Fitting a nanobody to a DUF3630 protein

How does a binder grip a surface where a helix ends in small side chains, turns, and runs into a strand? Such a site offers a mixture of nonpolar patches, exposed backbone and nearby charges, and any polar group buried there needs a partner to replace water. The target here is a DUF3630 domain-containing protein from Alteromonadales, and the binder is a nanobody. Every structure and binding outcome below is computed, and none is measured.

Target sequence: MFGTSTVLLGSETDDKLFEALKIVLASFGATVKEKNYNVVGSQEISVWEANINSKKIKIYSETYEGLSIKGSTELVNKIQAKVAEQVAI

Starting nanobody: QVQLVESGGGLVQPGGSLRLSCAASGFLLSDYIVSWVRQAPGEGFEWVSSILRSGRTNDGDSAKGRFTTSRDDAKNTLYLQMSNLQPEDTGVYYCATAKIGPNEIGFDSWGQGTQVTVSS

The two are predicted to dock like this:
Amino acid sequence: MFGTSTVLLGSETDDKLFEALKIVLASFGATVKEKNYNVVGSQEISVWEANINSKKIKIYSETYEGLSIKGSTELVNKIQAKVAEQVAI
Amino acid sequence: QVQLVESGGGLVQPGGSLRLSCAASGFLLSDYIVSWVRQAPGEGFEWVSSILRSGRTNDGDSAKGRFTTSRDDAKNTLYLQMSNLQPEDTGVYYCATAKIGPNEIGFDSWGQGTQVTVSS
């Protein structure tokens, strides 16, 4: 339960997964803003930052690497579980 | 014409209870993710809880085990039942709808807030 973790949610091209993540973050009262966008060769790298009660979550969408979230282990695990639940709907 | 109006705040002693209401007009609460958010004196906003369109709720750490969020669709009203209130719960309580944009998430419509003061 200590420290930070990065959790891979799935493919960066899965639009339904990304929409589910947005719904889950909104349901936790998050504010989210885009922080960075880069293109390096054929790869696109997008970074957003979510803030939930002063706890920060980084969201990465990276060509060939996927859609992932980084933050406190407890919070990212909770978000991952809720995203899986949201996708099943 | 979208409007959210909070009510039910007041002064209570530690350990006390309050029920806050948020009446919506111009739209249906059941079409949105709606949140309770509070602001203590000298502090930023703290998310307290949310209710999803389905009626399921998520609670922040400050609310878990003490506060219950519910929605009455017939009255188009959101409720926050607060129990075992402590001085740290003092603040202005708002209801707000979530905005989910292409590259941003935030709060869209806000009420004016209702003051909750917990003091011995």

Numbering runs sequentially along each chain, without an antibody scheme. Residues belong to the binder unless identified as the target's. Each mutant is compared with its parent, the best design so far.

The change I105F replaces a CDR3 isoleucine that rests against target K22, A26 and V32 and shares a backbone hydrogen bond with that valine. Does it give better affinity than the parent has?

Prediction: No, far poorer affinity. No reliable bound arrangement emerges, suggesting that the ring is too bulky for this spot. The starting design remains the parent.

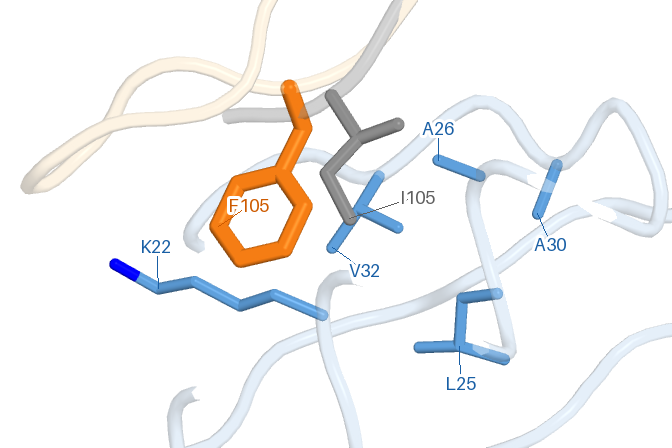
I105F near target K22, A26 and V32, with the old side chain gray, the new one orange and target residues blue. Here and below, any dashes link polar atoms that lie close in one sampled model; the text goes by what most predictions agree on, which may be fewer bonds.

S50E+I105D alters the same isoleucine and a CDR2 serine that hydrogen-bonds to the backbone of target S27. Is there any binding benefit?

Prediction: None, the pair is a serious liability. The binder cannot be placed with confidence. Burying either carboxylate could be costly, though their effects are not separated.

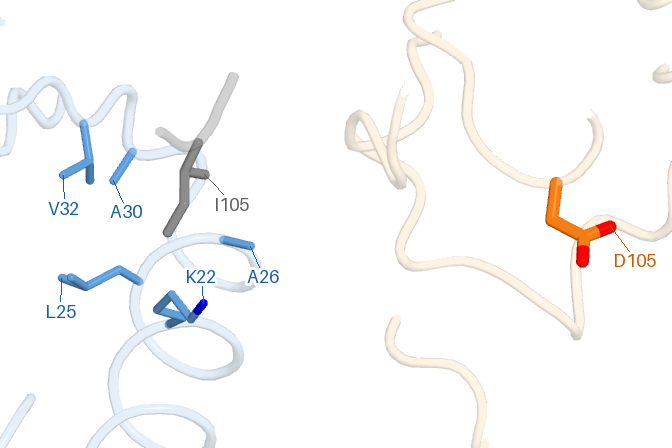
I105D laid onto the parent's pose, beside target K22, A26 and V32.

A98M+I105V lengthens a CDR3 alanine that only grazes target A26 and shortens the isoleucine beside target V32. Is it likely to strengthen binding?

Prediction: Yes, likely, and this mutant becomes the parent. M98 lies against target A26 and G29, V105 keeps the isoleucine's contacts, and P102 gains a backbone hydrogen bond to target K22. A closer fit around the helix end may explain the gain, but neither change can claim it alone.

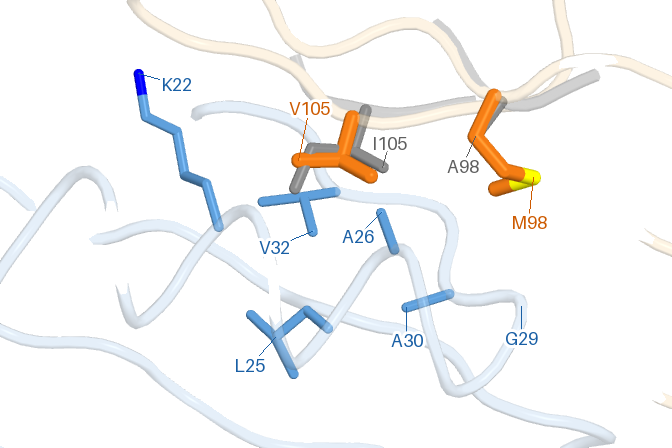
A98M and I105V with target K22, A26, G29 and V32.

G101D+P102Y+N103I rewrites the CDR3 tip, where G101 and P102 make backbone hydrogen bonds to target K22 and N103 hydrogen-bonds to target W48. Is it an upgrade for binding?

Prediction: No, it's a downgrade. D101 keeps its bond, but Y102 and I103 merely brush the target. Trading two polar links for loose contacts may outweigh the new packing of N58 against target S27.

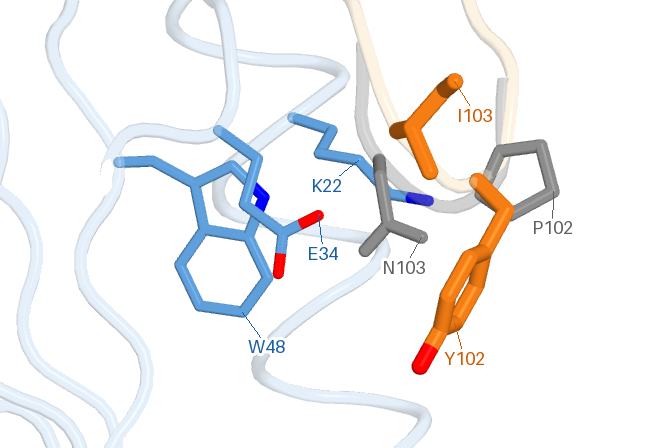
P102Y and N103I with target K22, E34 and W48.

P102R+N103D puts opposite charges at the positions bonded to target K22 and W48. Should it go into the affinity-maturation round?

Prediction: Optional, as binding seems unaffected, and the parent stays. Both hydrogen bonds survive, which may explain the tolerance even though D103 sits near the like charge of target E34.

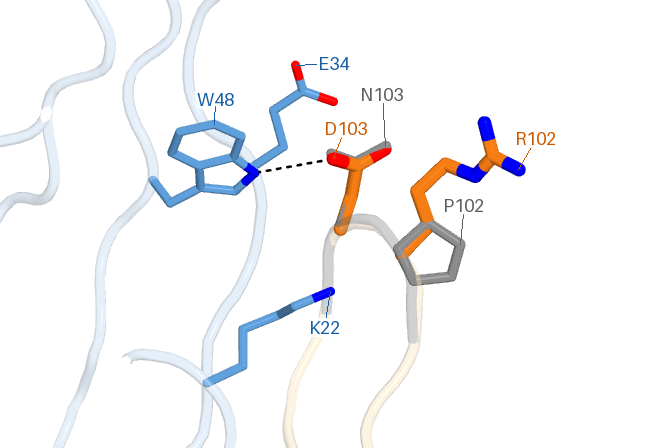
P102R and N103D with target K22, E34 and W48.

M98L+N103D replaces the methionine covering target A26 and G29 and the asparagine bonded to target W48. Does it improve on the parent's affinity?

Prediction: No, affinity is much poorer. L98 retains only target A26, while D103 keeps its bond and presses against the acidic target E34. Leucine's branched shape may fit badly, or the aspartate may cost more without an arginine beside it.

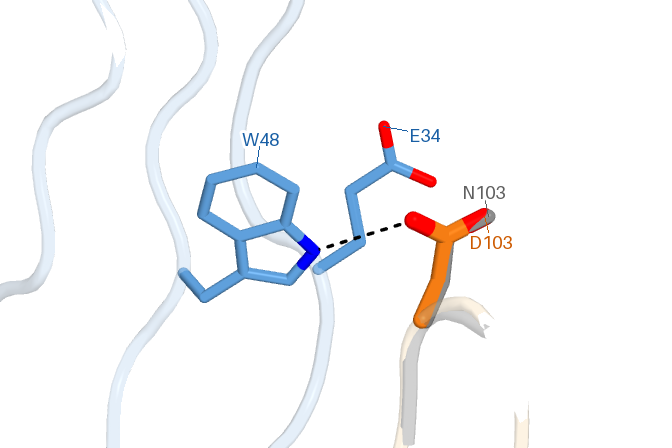
N103D beside target E34 and W48.

I33Y+N58V changes a CDR1 residue resting on target A26 and a CDR2 residue that hydrogen-bonds to target S27 and touches target F28. Does binding benefit?

Prediction: No, this is a major liability. The modelled complex has no dependable arrangement. Tyrosine may crowd the helix, and valine's side chain cannot replace the asparagine's hydrogen bonds.

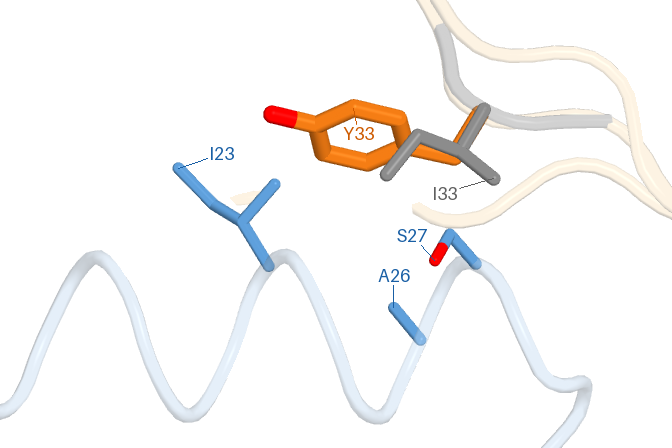
I33Y laid onto the parent's pose, near target I23, A26 and S27.

Y32H+R56G+N58D changes that asparagine again, along with Y32, which has no lasting target contact, and R56, which forms a salt bridge with target E85 but lies near the positive target K82. Is it likely to strengthen binding?

Prediction: Yes, likely, and all three changes carry forward. D58 forms a salt bridge with target K82, hydrogen-bonds to target S27 and lies against target S27 and F28. H32 and G56 make no stable contact. A better charge balance near the lysine is a plausible reason, although no change is isolated.

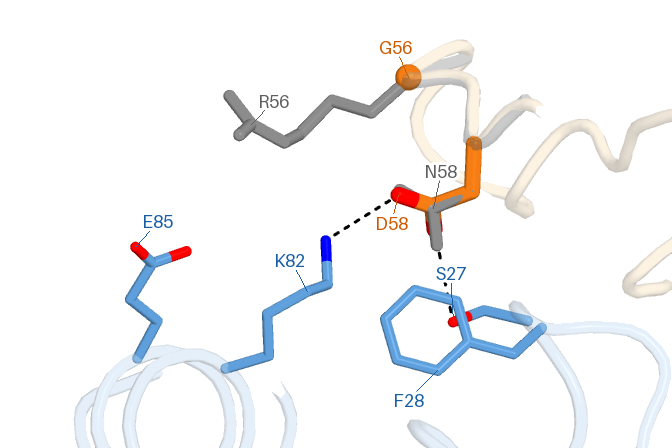
R56G and N58D with target S27, F28, K82 and E85.

G101T adds a side chain to the glycine whose backbone bonds to target K22. Is it an upgrade over the parent?

Prediction: No, it's a sideways move and is not kept. T101 preserves that bond, while the bonds from P102 to target K22 and from N103 to target W48 disappear. Those two links therefore seem dispensable, and their loss alone probably does not explain the G101D+P102Y+N103I result.

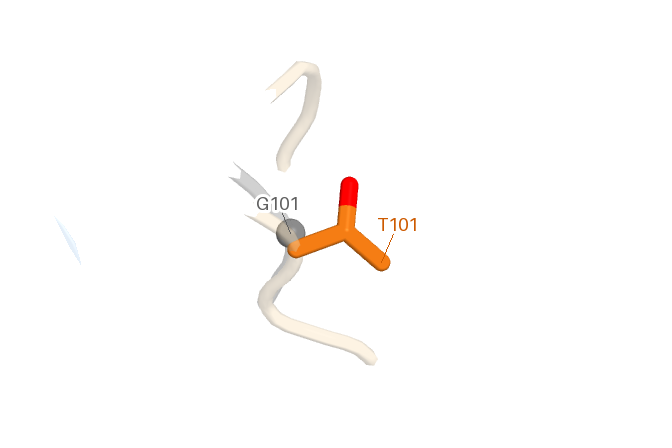
G101T, with no target residue close enough to be drawn.

M98V+N103W+F107T alters three CDR3 contacts: M98 with target A26 and G29, N103 with target W48, and F107 with target G29 and T31. Should it go forward for affinity maturation?

Prediction: No, it seems to undermine binding severely. V98 reaches only target A26, W103 skims the strands, and T107 has no steady partner. Losing both side chains that cover target G29 may be the main cost.

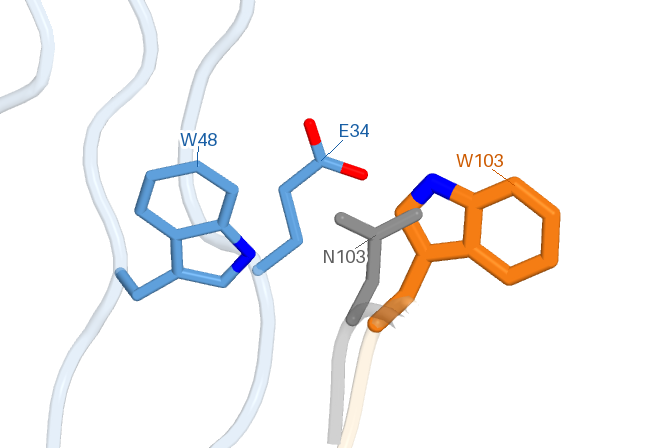
N103W beside target E34 and W48.

D58N+G101S changes the aspartate paired with target K82 and the glycine bonded to target K22. Does it give better affinity?

Prediction: No, about equal affinity, so the parent stays. N58 gives up the salt bridge but regains a hydrogen bond to the backbone of target S27, which may compensate. S101 keeps its backbone bond, and the P102 and N103 bonds again vanish without evident cost.

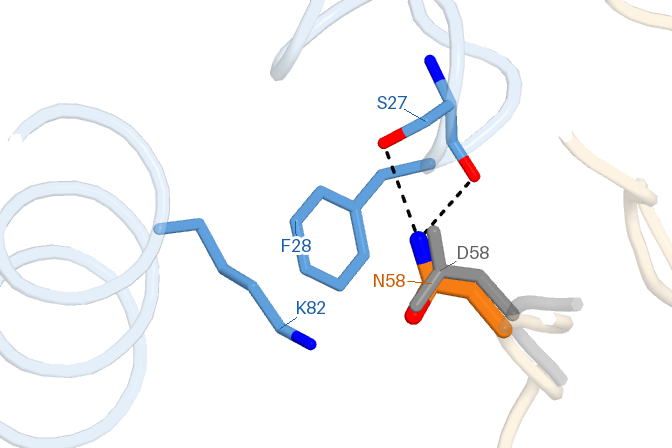
D58N with target S27, F28 and K82.

R53P+G56R+M98A replaces an arginine that grazes target I23, a glycine with no regular contact, and the methionine on target A26 and G29. Is there any binding benefit?

Prediction: No benefit, no harm, and the parent is retained. P53 makes no lasting contact, A98 only brushes target A26, and F107 leaves target T31. R56 hydrogen-bonds to target S27, though it is near target K82. Either that bond offsets the lost packing, or methionine matters less than its contacts suggest.

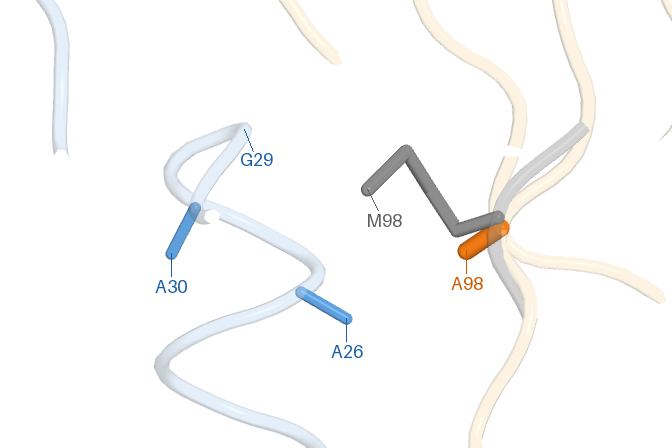
M98A with target A26, G29 and A30.

L52P+G101A+F107L changes a CDR2 leucine lying on target S27, the glycine bonded to target K22, and the ring over target G29 and T31. Is stronger binding likely?

Prediction: No, it probably weakens binding greatly. A101 keeps its bond, but P52 and L107 both disengage. D58 also stops packing against target S27, and N103 loses its bond to target W48. Reduced coverage of the helix and turn is the likely cause, and proline may distort CDR2.

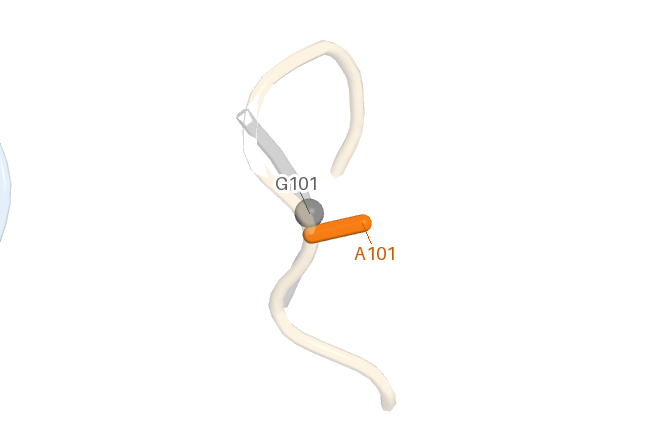
G101A, with no target residue near enough to appear.

M98F+I100A+V105I changes three residues that meet at target A26, with I100 also touching target K22 and I23. Is it an upgrade for binding?

Prediction: No, it's a steep downgrade, with no trustworthy bound structure. Isoleucine at 105 is accommodated in the starting design, so suspicion falls more on crowding by F98 or a gap left by A100.

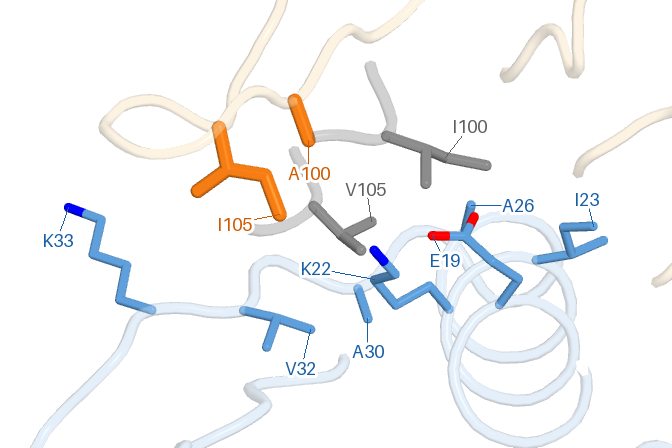
I100A and V105I laid onto the parent's pose, near target K22, I23, A26 and V32.

G106Y puts an aromatic ring on a CDR3 glycine that lightly touches target A30 and T31. Should it go into the affinity-maturation round?

Prediction: Yes, it seems to boost binding, and it is kept. Y106 only grazes target T31, so the contacts do not explain the gain. Replacing a flexible glycine might steady the loop.

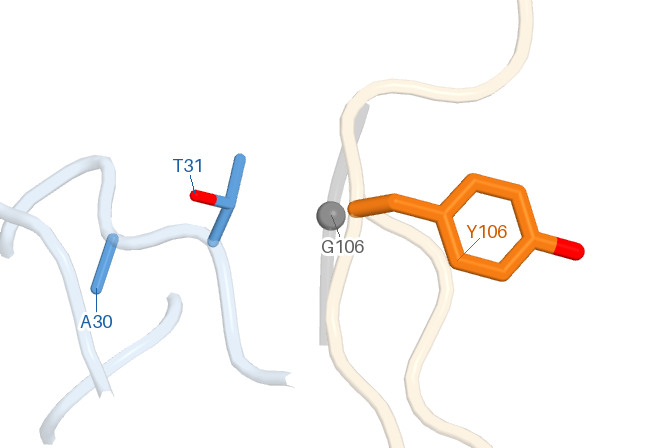
G106Y beside target A30 and T31.

S50Y+I100F+F107T changes the serine bonded to target S27, the isoleucine on target K22, I23 and A26, and the ring on target G29 and T31. Does it give better affinity than the parent has?

Prediction: No, far poorer affinity, and the binder's position becomes uncertain. The new rings may crowd the helix while threonine uncovers the turn, but the blame cannot be divided.

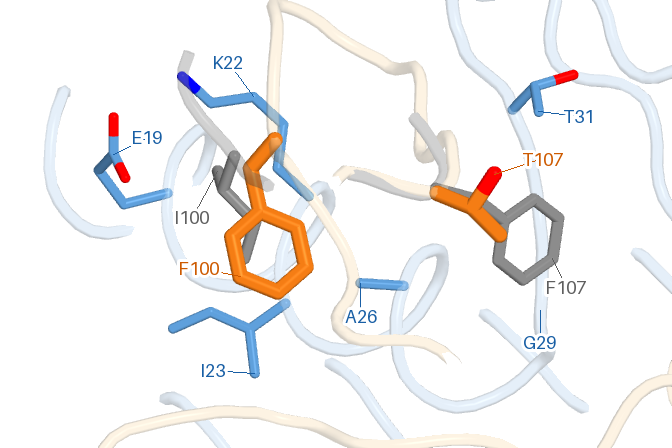
I100F and F107T laid onto the parent's pose, near target K22, I23, A26, G29 and T31.

The best design overall carries Y32H+R56G+N58D+A98M+I105V+G106Y. It is predicted to bind far better than the start, and its interface is modelled with confidence.

Final nanobody: QVQLVESGGGLVQPGGSLRLSCAASGFLLSDHIVSWVRQAPGEGFEWVSSILRSGGTDDGDSAKGRFTTSRDDAKNTLYLQMSNLQPEDTGVYYCATMKIGPNEVYFDSWGQGTQVTVSS

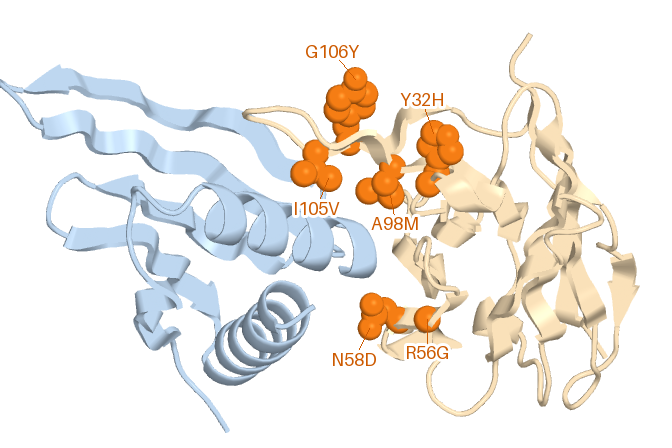
The whole final complex, with the target pale blue, the binder pale orange and side chains that differ from the start as orange spheres.

For this target, the predictions favor closely fitted nonpolar side chains around target A26 and G29: I33, I100, F107, methionine or possibly alanine at 98, and a compact aliphatic residue at 105 whose backbone pairs with target V32. Around target S27 they favor the small polar S50, the nonpolar L52, and aspartate or asparagine at 58, perhaps with little net positive charge facing target K82. Framework W47 lies on target F28 and G29, and D61 pairs with target K55, but neither is varied.

Tyrosine is favored over glycine at 106, and position 101 tolerates serine or threonine. The clearest thing to avoid is phenylalanine at 105. On the less direct evidence of combined changes, the predictions also disfavor acids at 50 and 105, rings at 33, 50, 98 and 100, branched residues at 98, proline at 52, and smaller side chains at 100 and 107.